Designing a minibinder against a YhaV family toxin

The target was a YhaV family toxin from a type II toxin-antitoxin system, possibly a single domain of it.

Target sequence: MTTPPALRPEHFTRAETAEFHRLMTHLVATCRAVADEYPDGWRAPSPERPVDFGASMTLIADLSRTLGHTRRRIRRIGDGARYRLHTGGPTPGRRR

Starting binder sequence: RDRDRDRDRDRRRRRRRRAFLRLLKSLIDTQIDLLREQFSPDPAGEPVRDFEEIRRKIERRLR

A model of the two together, with the target as the first chain:
Amino acid sequence: MTTPPALRPEHFTRAETAEFHRLMTHLVATCRAVADEYPDGWRAPSPERPVDFGASMTLIADLSRTLGHTRRRIRRIGDGARYRLHTGGPTPGRRR
Amino acid sequence: RDRDRDRDRDRRRRRRRRAFLRLLKSLIDTQIDLLREQFSPDPAGEPVRDFEEIRRKIERRLR
Repeated sequence: MTTPPALRPEHFTRAETAEFHRLMTHLVATCRAVADEYPDGWRAPSPERPVDFGASMTLIADLSRTLGHTRRRIRRIGDGARYRLHTGGPTPGRRR
Repeated sequence: RDRDRDRDRDRRRRRRRRAFLRLLKSLIDTQIDLLREQFSPDPAGEPVRDFEEIRRKIERRLR
């Protein structure tokens, strides 16, 4: 069996924990805003902005790139934690 | 008459909206899978629940 155990909060530095939460908060807020506002708000456009499917596909492409960048950053955080855990190094809060 | 143009425009709008919603749902499904595979429910549980809520909203609109 080679599936690594899921990472827990004590496996991360304080900086890594803050970055994870910042990334997730931003991504959730972005997806929520797009899901809540785009179908209704874009179909019932503001006085200055008519609905445009081309712009909608551009938004999806931008969100997809953001997800890709976010995933890579989260993976680096996870890989660092796994490396410290498996090499027997001290946890970040116990280096002393 | 303008009524036929309006119906055609509305049908095209509905198709594009559904295509957009399906793509957004796919992105959200992928993010949920990533979080569940890599992290325990703490710290991943809260964002997973938030993404699941967003997914439910999208699914209602796709019905």

Every structure and binding effect here was computed, and none was measured.

Step 1. We begin with L35V, in the binder's first helix, where leucine rested against the target's F20 and M24. The prediction was for much weaker binding than the starting design, which remained the working design. The variant could not be placed on the target with confidence. Valine is shorter and less suited to helices, but the contacts did not explain so large an effect.

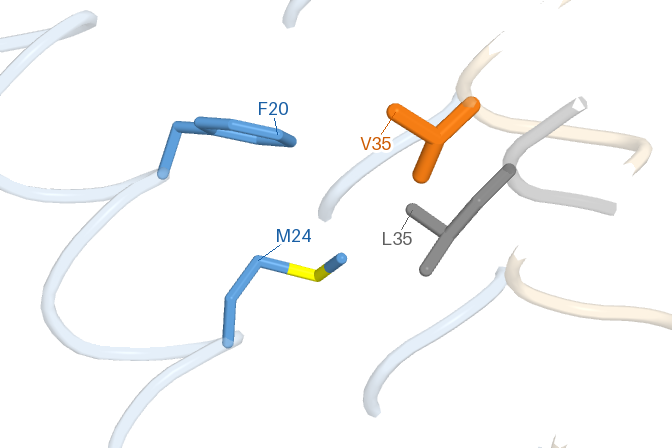
L35V beside target F20 and M24, with the old side chain in gray, the new one in orange and target residues in blue. Here and below, any dashes link polar atoms that lie close in one sampled model; only those that persist from model to model count as bonds in the text.

Step 2. R16L replaced a first-helix arginine that lay against the target's F53. With this change, affinity was expected to increase, and R16L was carried forward. The leucine touched target W42 as well as F53. These aromatic side chains plausibly suited a compact, nonpolar neighbour better than a long, charged one.

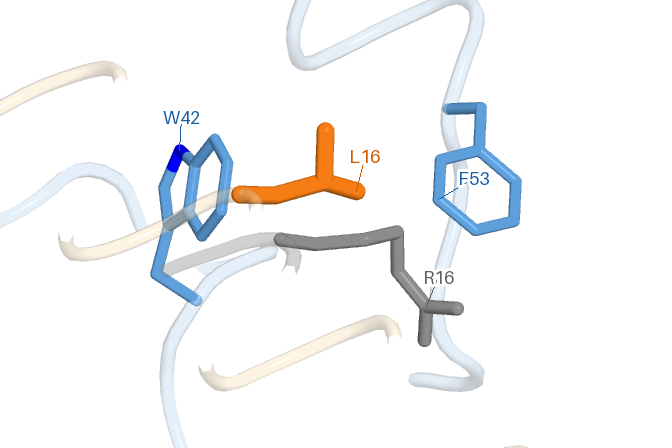
R16L with the target's W42 and F53.

Step 3. In the second helix, K57E reversed the charge of a lysine that formed a salt bridge with target D36. Against the working design, the variant was predicted to be a far poorer binder, and it was dropped. No reliable bound arrangement emerged. The likely reason was that attraction to the aspartate had become repulsion.

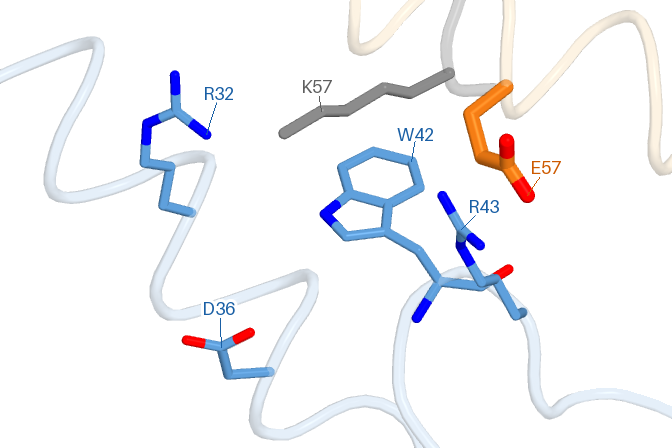
K57E shown with target R32, D36, W42 and R43.

Step 4. I54F put an aromatic ring in the second helix, where isoleucine sat against target C31 and R32. In the model it impaired binding severely, so isoleucine stayed. The variant's placement was too uncertain to read contacts from, though the larger ring may have lacked room against the target helix.

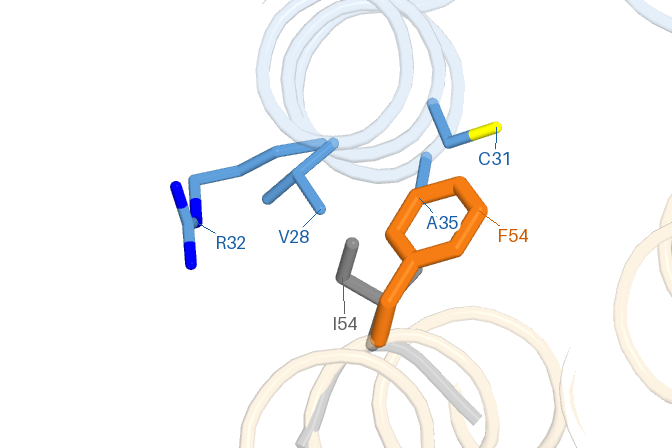
I54F laid onto the earlier design's pose, near target V28, C31, R32 and A35.

Step 5. T30I exchanged a first-helix threonine, which touched target R71, for isoleucine. The computed verdict was weaker binding, and the change was set aside. Isoleucine found no consistent partner, and binder R17 lost contact with target W42. A small hydroxyl-bearing residue was perhaps a better neighbour for the target's arginine than a purely nonpolar one.

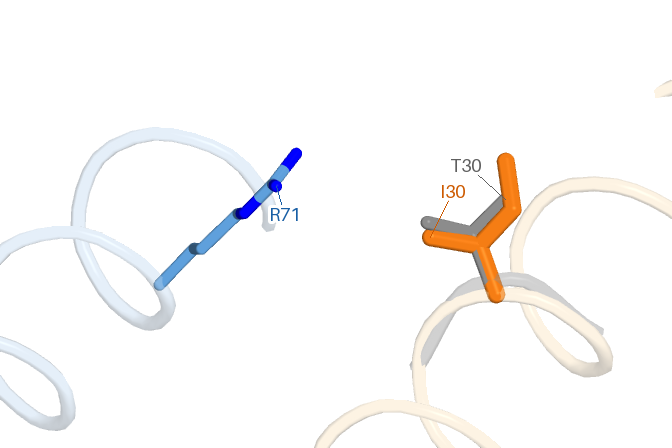
T30I next to the target's R71.

Step 6. L27I altered a first-helix leucine that contacted target L63 and L67 and hydrogen-bonded through its backbone to target R71. With isoleucine there, affinity was expected to decrease, so leucine was retained. Both target leucines remained in contact, but the hydrogen bond disappeared, as did the contact between binder I58 and target A35. Branching nearer the backbone may have shifted how the helix sat.

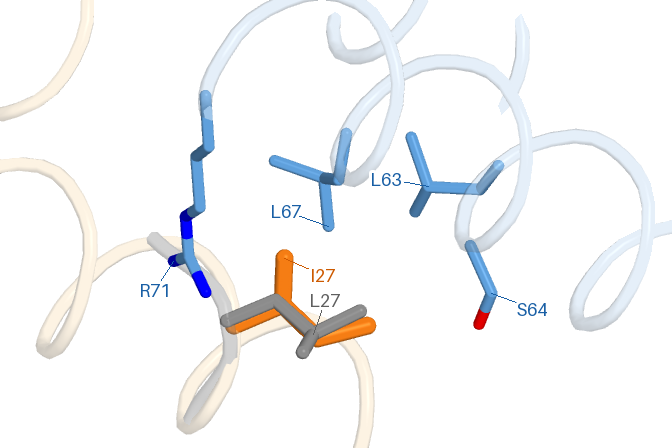
L27I among target L63, S64, L67 and R71.

Step 7. L34E introduced an acid where a first-helix leucine leaned on target R71. Compared with the working design, this was predicted to leave a much poorer binder, and it was discarded. Yet glutamate formed salt bridges with target R71 and R75, and binder L27 reached target S64. Those gains did not explain the result. Possibly the charge pairs could not repay the loss of nonpolar packing and the cost of stripping water from glutamate.

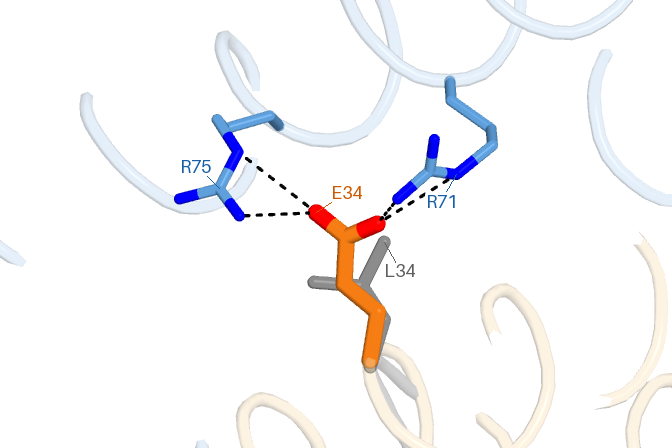
L34E with the target's R71 and R75.

Step 8. K57Y returned to the lysine paired with target D36, this time substituting tyrosine. It was predicted to impair binding greatly, and lysine stayed. Again the complex could not be modelled with confidence. Since a neutral ring and an acid both fared badly, losing the positive charge opposite the aspartate was the simplest shared explanation.

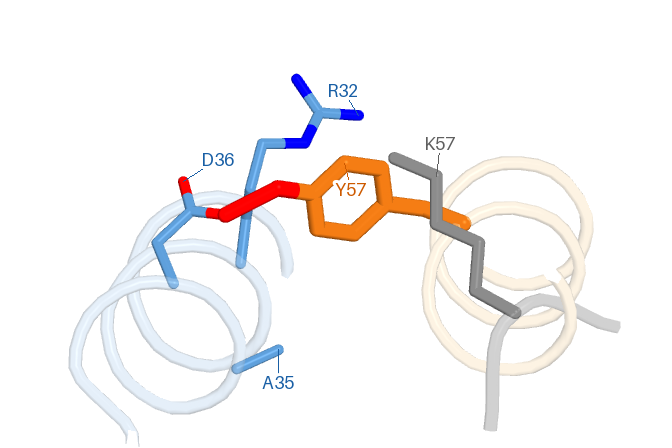
K57Y near target R32, A35 and D36.

Step 9. P43F replaced a proline near the start of the second helix, which touched target P9 and F20. The prediction came out as improved binding, and P43F joined R16L in the working design. Phenylalanine kept those partners and added target F12 and T17, while binder A44 met target F20. Covering this largely nonpolar patch apparently outweighed the contacts lost between binder R17 and target W42 and between binder I58 and target A35.

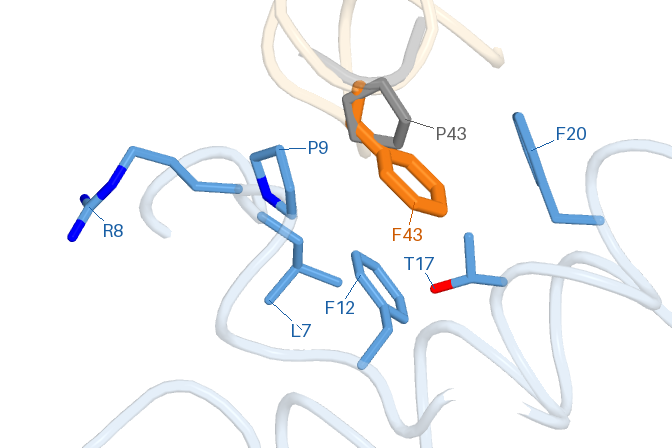
P43F with target L7, R8, P9, F12, T17 and F20.

Step 10. F39Y added a hydroxyl to the phenylalanine in the binder's loop, which nestled among target L7, F12, F20 and I74. Affinity was expected to stay about level, and the change was not adopted. Tyrosine kept all those partners except I74. Binder F43 gained packing and a backbone hydrogen bond with target H21, while binder L34, P47 and F51 gave up some packing, so gains and losses may have cancelled.

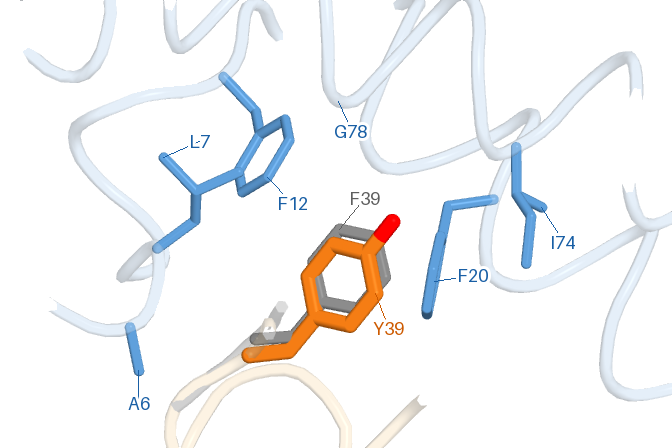
F39Y among target A6, L7, F12, F20, I74 and G78.

Step 11. L35D placed aspartate where the first-helix leucine met target F20 and M24. Against the working design, the modelled binder was essentially unchanged, and leucine was kept. Aspartate only grazed target M24, and target C31 traded binder F51 for binder I28. The contacts did not explain why aspartate was tolerated when valine had not been. The binder had since acquired R16L and P43F, however, so the comparisons had different backgrounds.

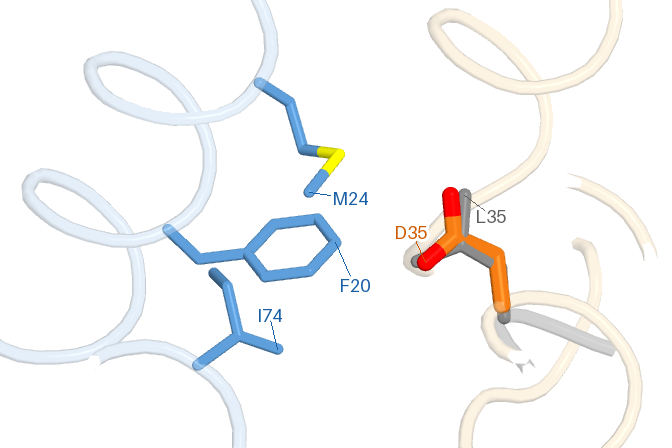
L35D beside target F20, M24 and I74.

Step 12. T30S trimmed the first-helix threonine, which by now only brushed target R71. It made little predicted difference to binding, so threonine remained. Serine hydrogen-bonded to that arginine. Binder L34 and Q38 gained contacts with target I74 and R82 respectively, while binder P47 left target F20. Taken with T30I, this suggested a preference for a small polar side chain.

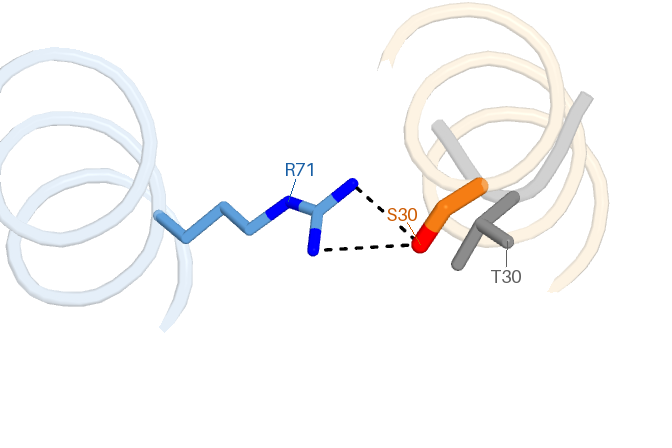
T30S next to the target's R71.

Step 13. F51I removed a second-helix ring that lay across target L27, V28 and C31. Binding was computed to weaken, and phenylalanine stayed. Isoleucine held target L27 and V28 but missed C31. Despite some gains elsewhere, the losses included binder Q31's hydrogen bond to target R71 and binder E53's salt bridge with target R32. The broader ring may have helped seat both helices.

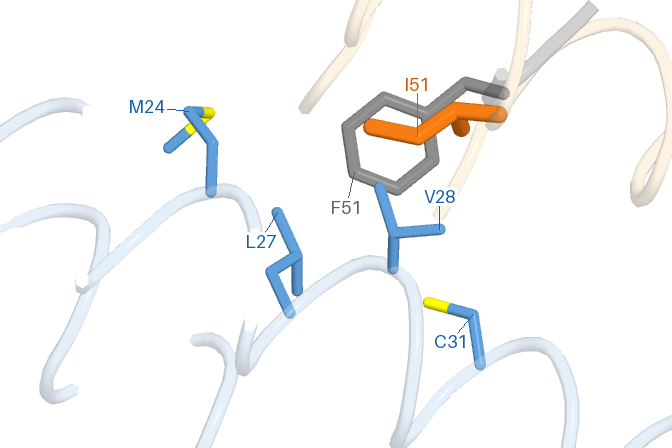
F51I with target M24, L27, V28 and C31.

Step 14. Q31E put a charge on a first-helix position that touched target L27 and hydrogen-bonded to target R71. With glutamate, affinity was expected to hold roughly steady, and the working design stood. The packing on target L27 persisted and the hydrogen bond became a salt bridge, while binder F51 lost target C31. Either polar partner seemed to serve the arginine.

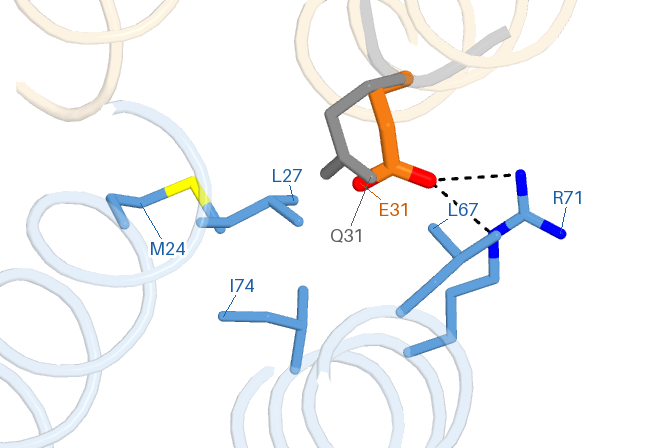
Q31E among target M24, L27, L67, R71 and I74.

Step 15. R61M changed an arginine near the end of the second helix that rested on target P39. The variant was predicted to bind about as well as the working design and was not kept. Methionine touched the same proline, suggesting that a charge was unnecessary there. Elsewhere, binder I28 replaced binder F51 against target C31, and binder I54 reached target V28.

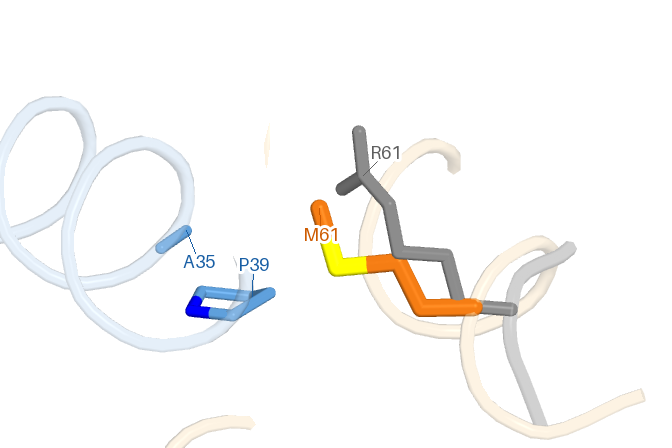
R61M beside target A35 and P39.

Step 16. Q38L replaced the glutamine at the end of the first helix, whose backbone hydrogen-bonded to that of target L7. The change left modelled binding much as it was, so glutamine stayed. Leucine lay against target R75 instead, and binder F39 also lost contact with target L7. The new packing may have offset those losses.

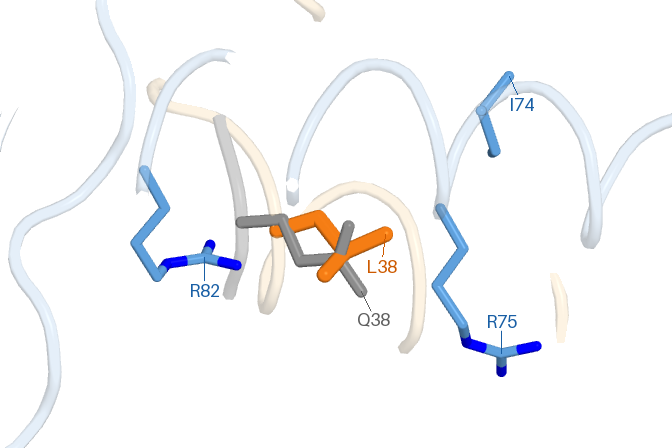
Q38L with target I74, R75 and R82.

Step 17. L21F enlarged a first-helix leucine that scarcely reached target Y38. The prediction was essentially unchanged binding, and leucine was retained. Phenylalanine did make fuller contact with the tyrosine, but extra packing at this seemingly peripheral spot appeared to count for little.

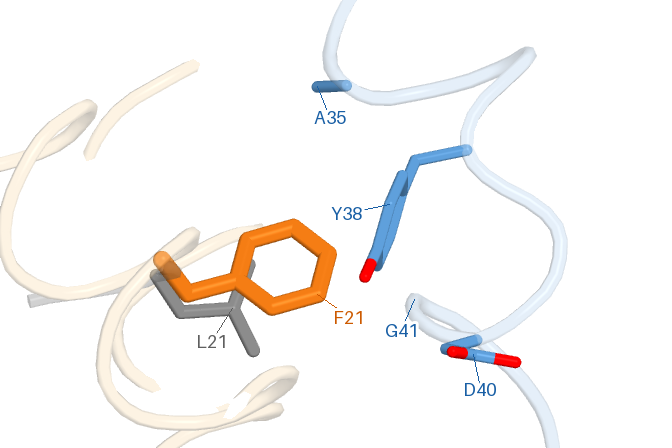
L21F near target A35, Y38, D40 and G41.

Step 18. R61H put histidine in place of the second-helix arginine lying on target P39. Here affinity was expected to stay about the same, and arginine remained. Histidine preserved the proline contact, and binder I28 picked up target C31. As with methionine, the position seemed to accept quite different chemistry.

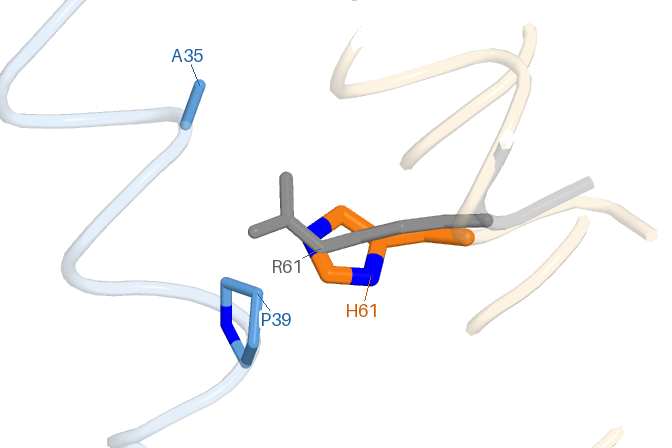
R61H beside target A35 and P39.

Step 19. D50Q swapped a second-helix aspartate, which touched target V28, for neutral glutamine. Set against the working design, it was predicted to give a comparable binder and was not taken up. Glutamine still met target V28, while binder P47 and F51 lost target F20 and C31 respectively. The negative charge was probably contributing little.

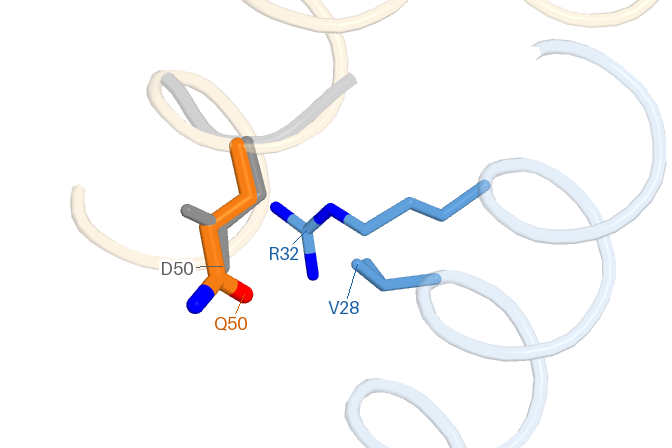
D50Q with the target's V28 and R32.

The best design overall was R16L/P43F, which was predicted to bind far better than the starting design, with a confidently modelled interface.

Final binder sequence: RDRDRDRDRDRRRRRLRRAFLRLLKSLIDTQIDLLREQFSPDFAGEPVRDFEEIRRKIERRLR

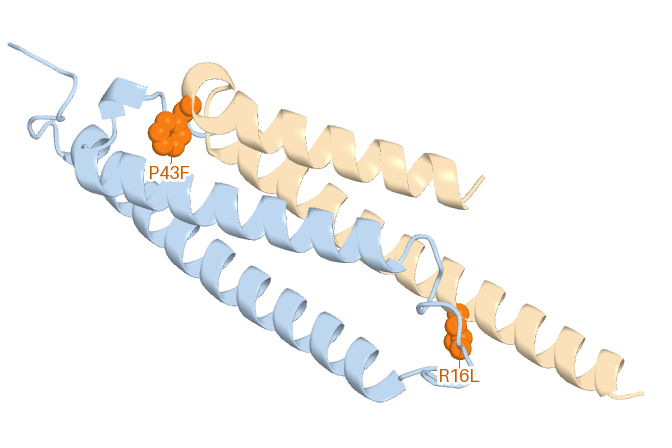
The final complex, with the target in pale blue, the binder in pale orange and the side chains changed by R16L/P43F as orange spheres.

So what did this target want from a binder? The predictions favored fuller nonpolar coverage of its aromatic patches: leucine at binder position 16, beside target W42, and phenylalanine at 43, against target P9, F12, T17 and F20. They also favored keeping the shapes of the side chains in the middle of the interface. These were binder L27 against target L67, binder L34 against target R71, and binder F51 and I54 along the target helix from L27 to R32. The clearest charge preference was for lysine at binder position 57, opposite target D36.

Elsewhere on the binder, the predictions accepted threonine or serine at 30, glutamine or glutamate at 31, and phenylalanine or tyrosine at 39. Positions 21, 38, 50 and 61 tolerated what was tried without benefiting, and position 35 gave mixed evidence. Binder F20 and L24 both lay against target V34, but their importance went untested.

The things to avoid, by these predictions, were removing the positive charge at binder position 57, enlarging 54 to a ring, shrinking 51, putting isoleucine at 27 or 30 or valine at 35, and trading the leucine at 34 for an acid, even one that formed new salt bridges.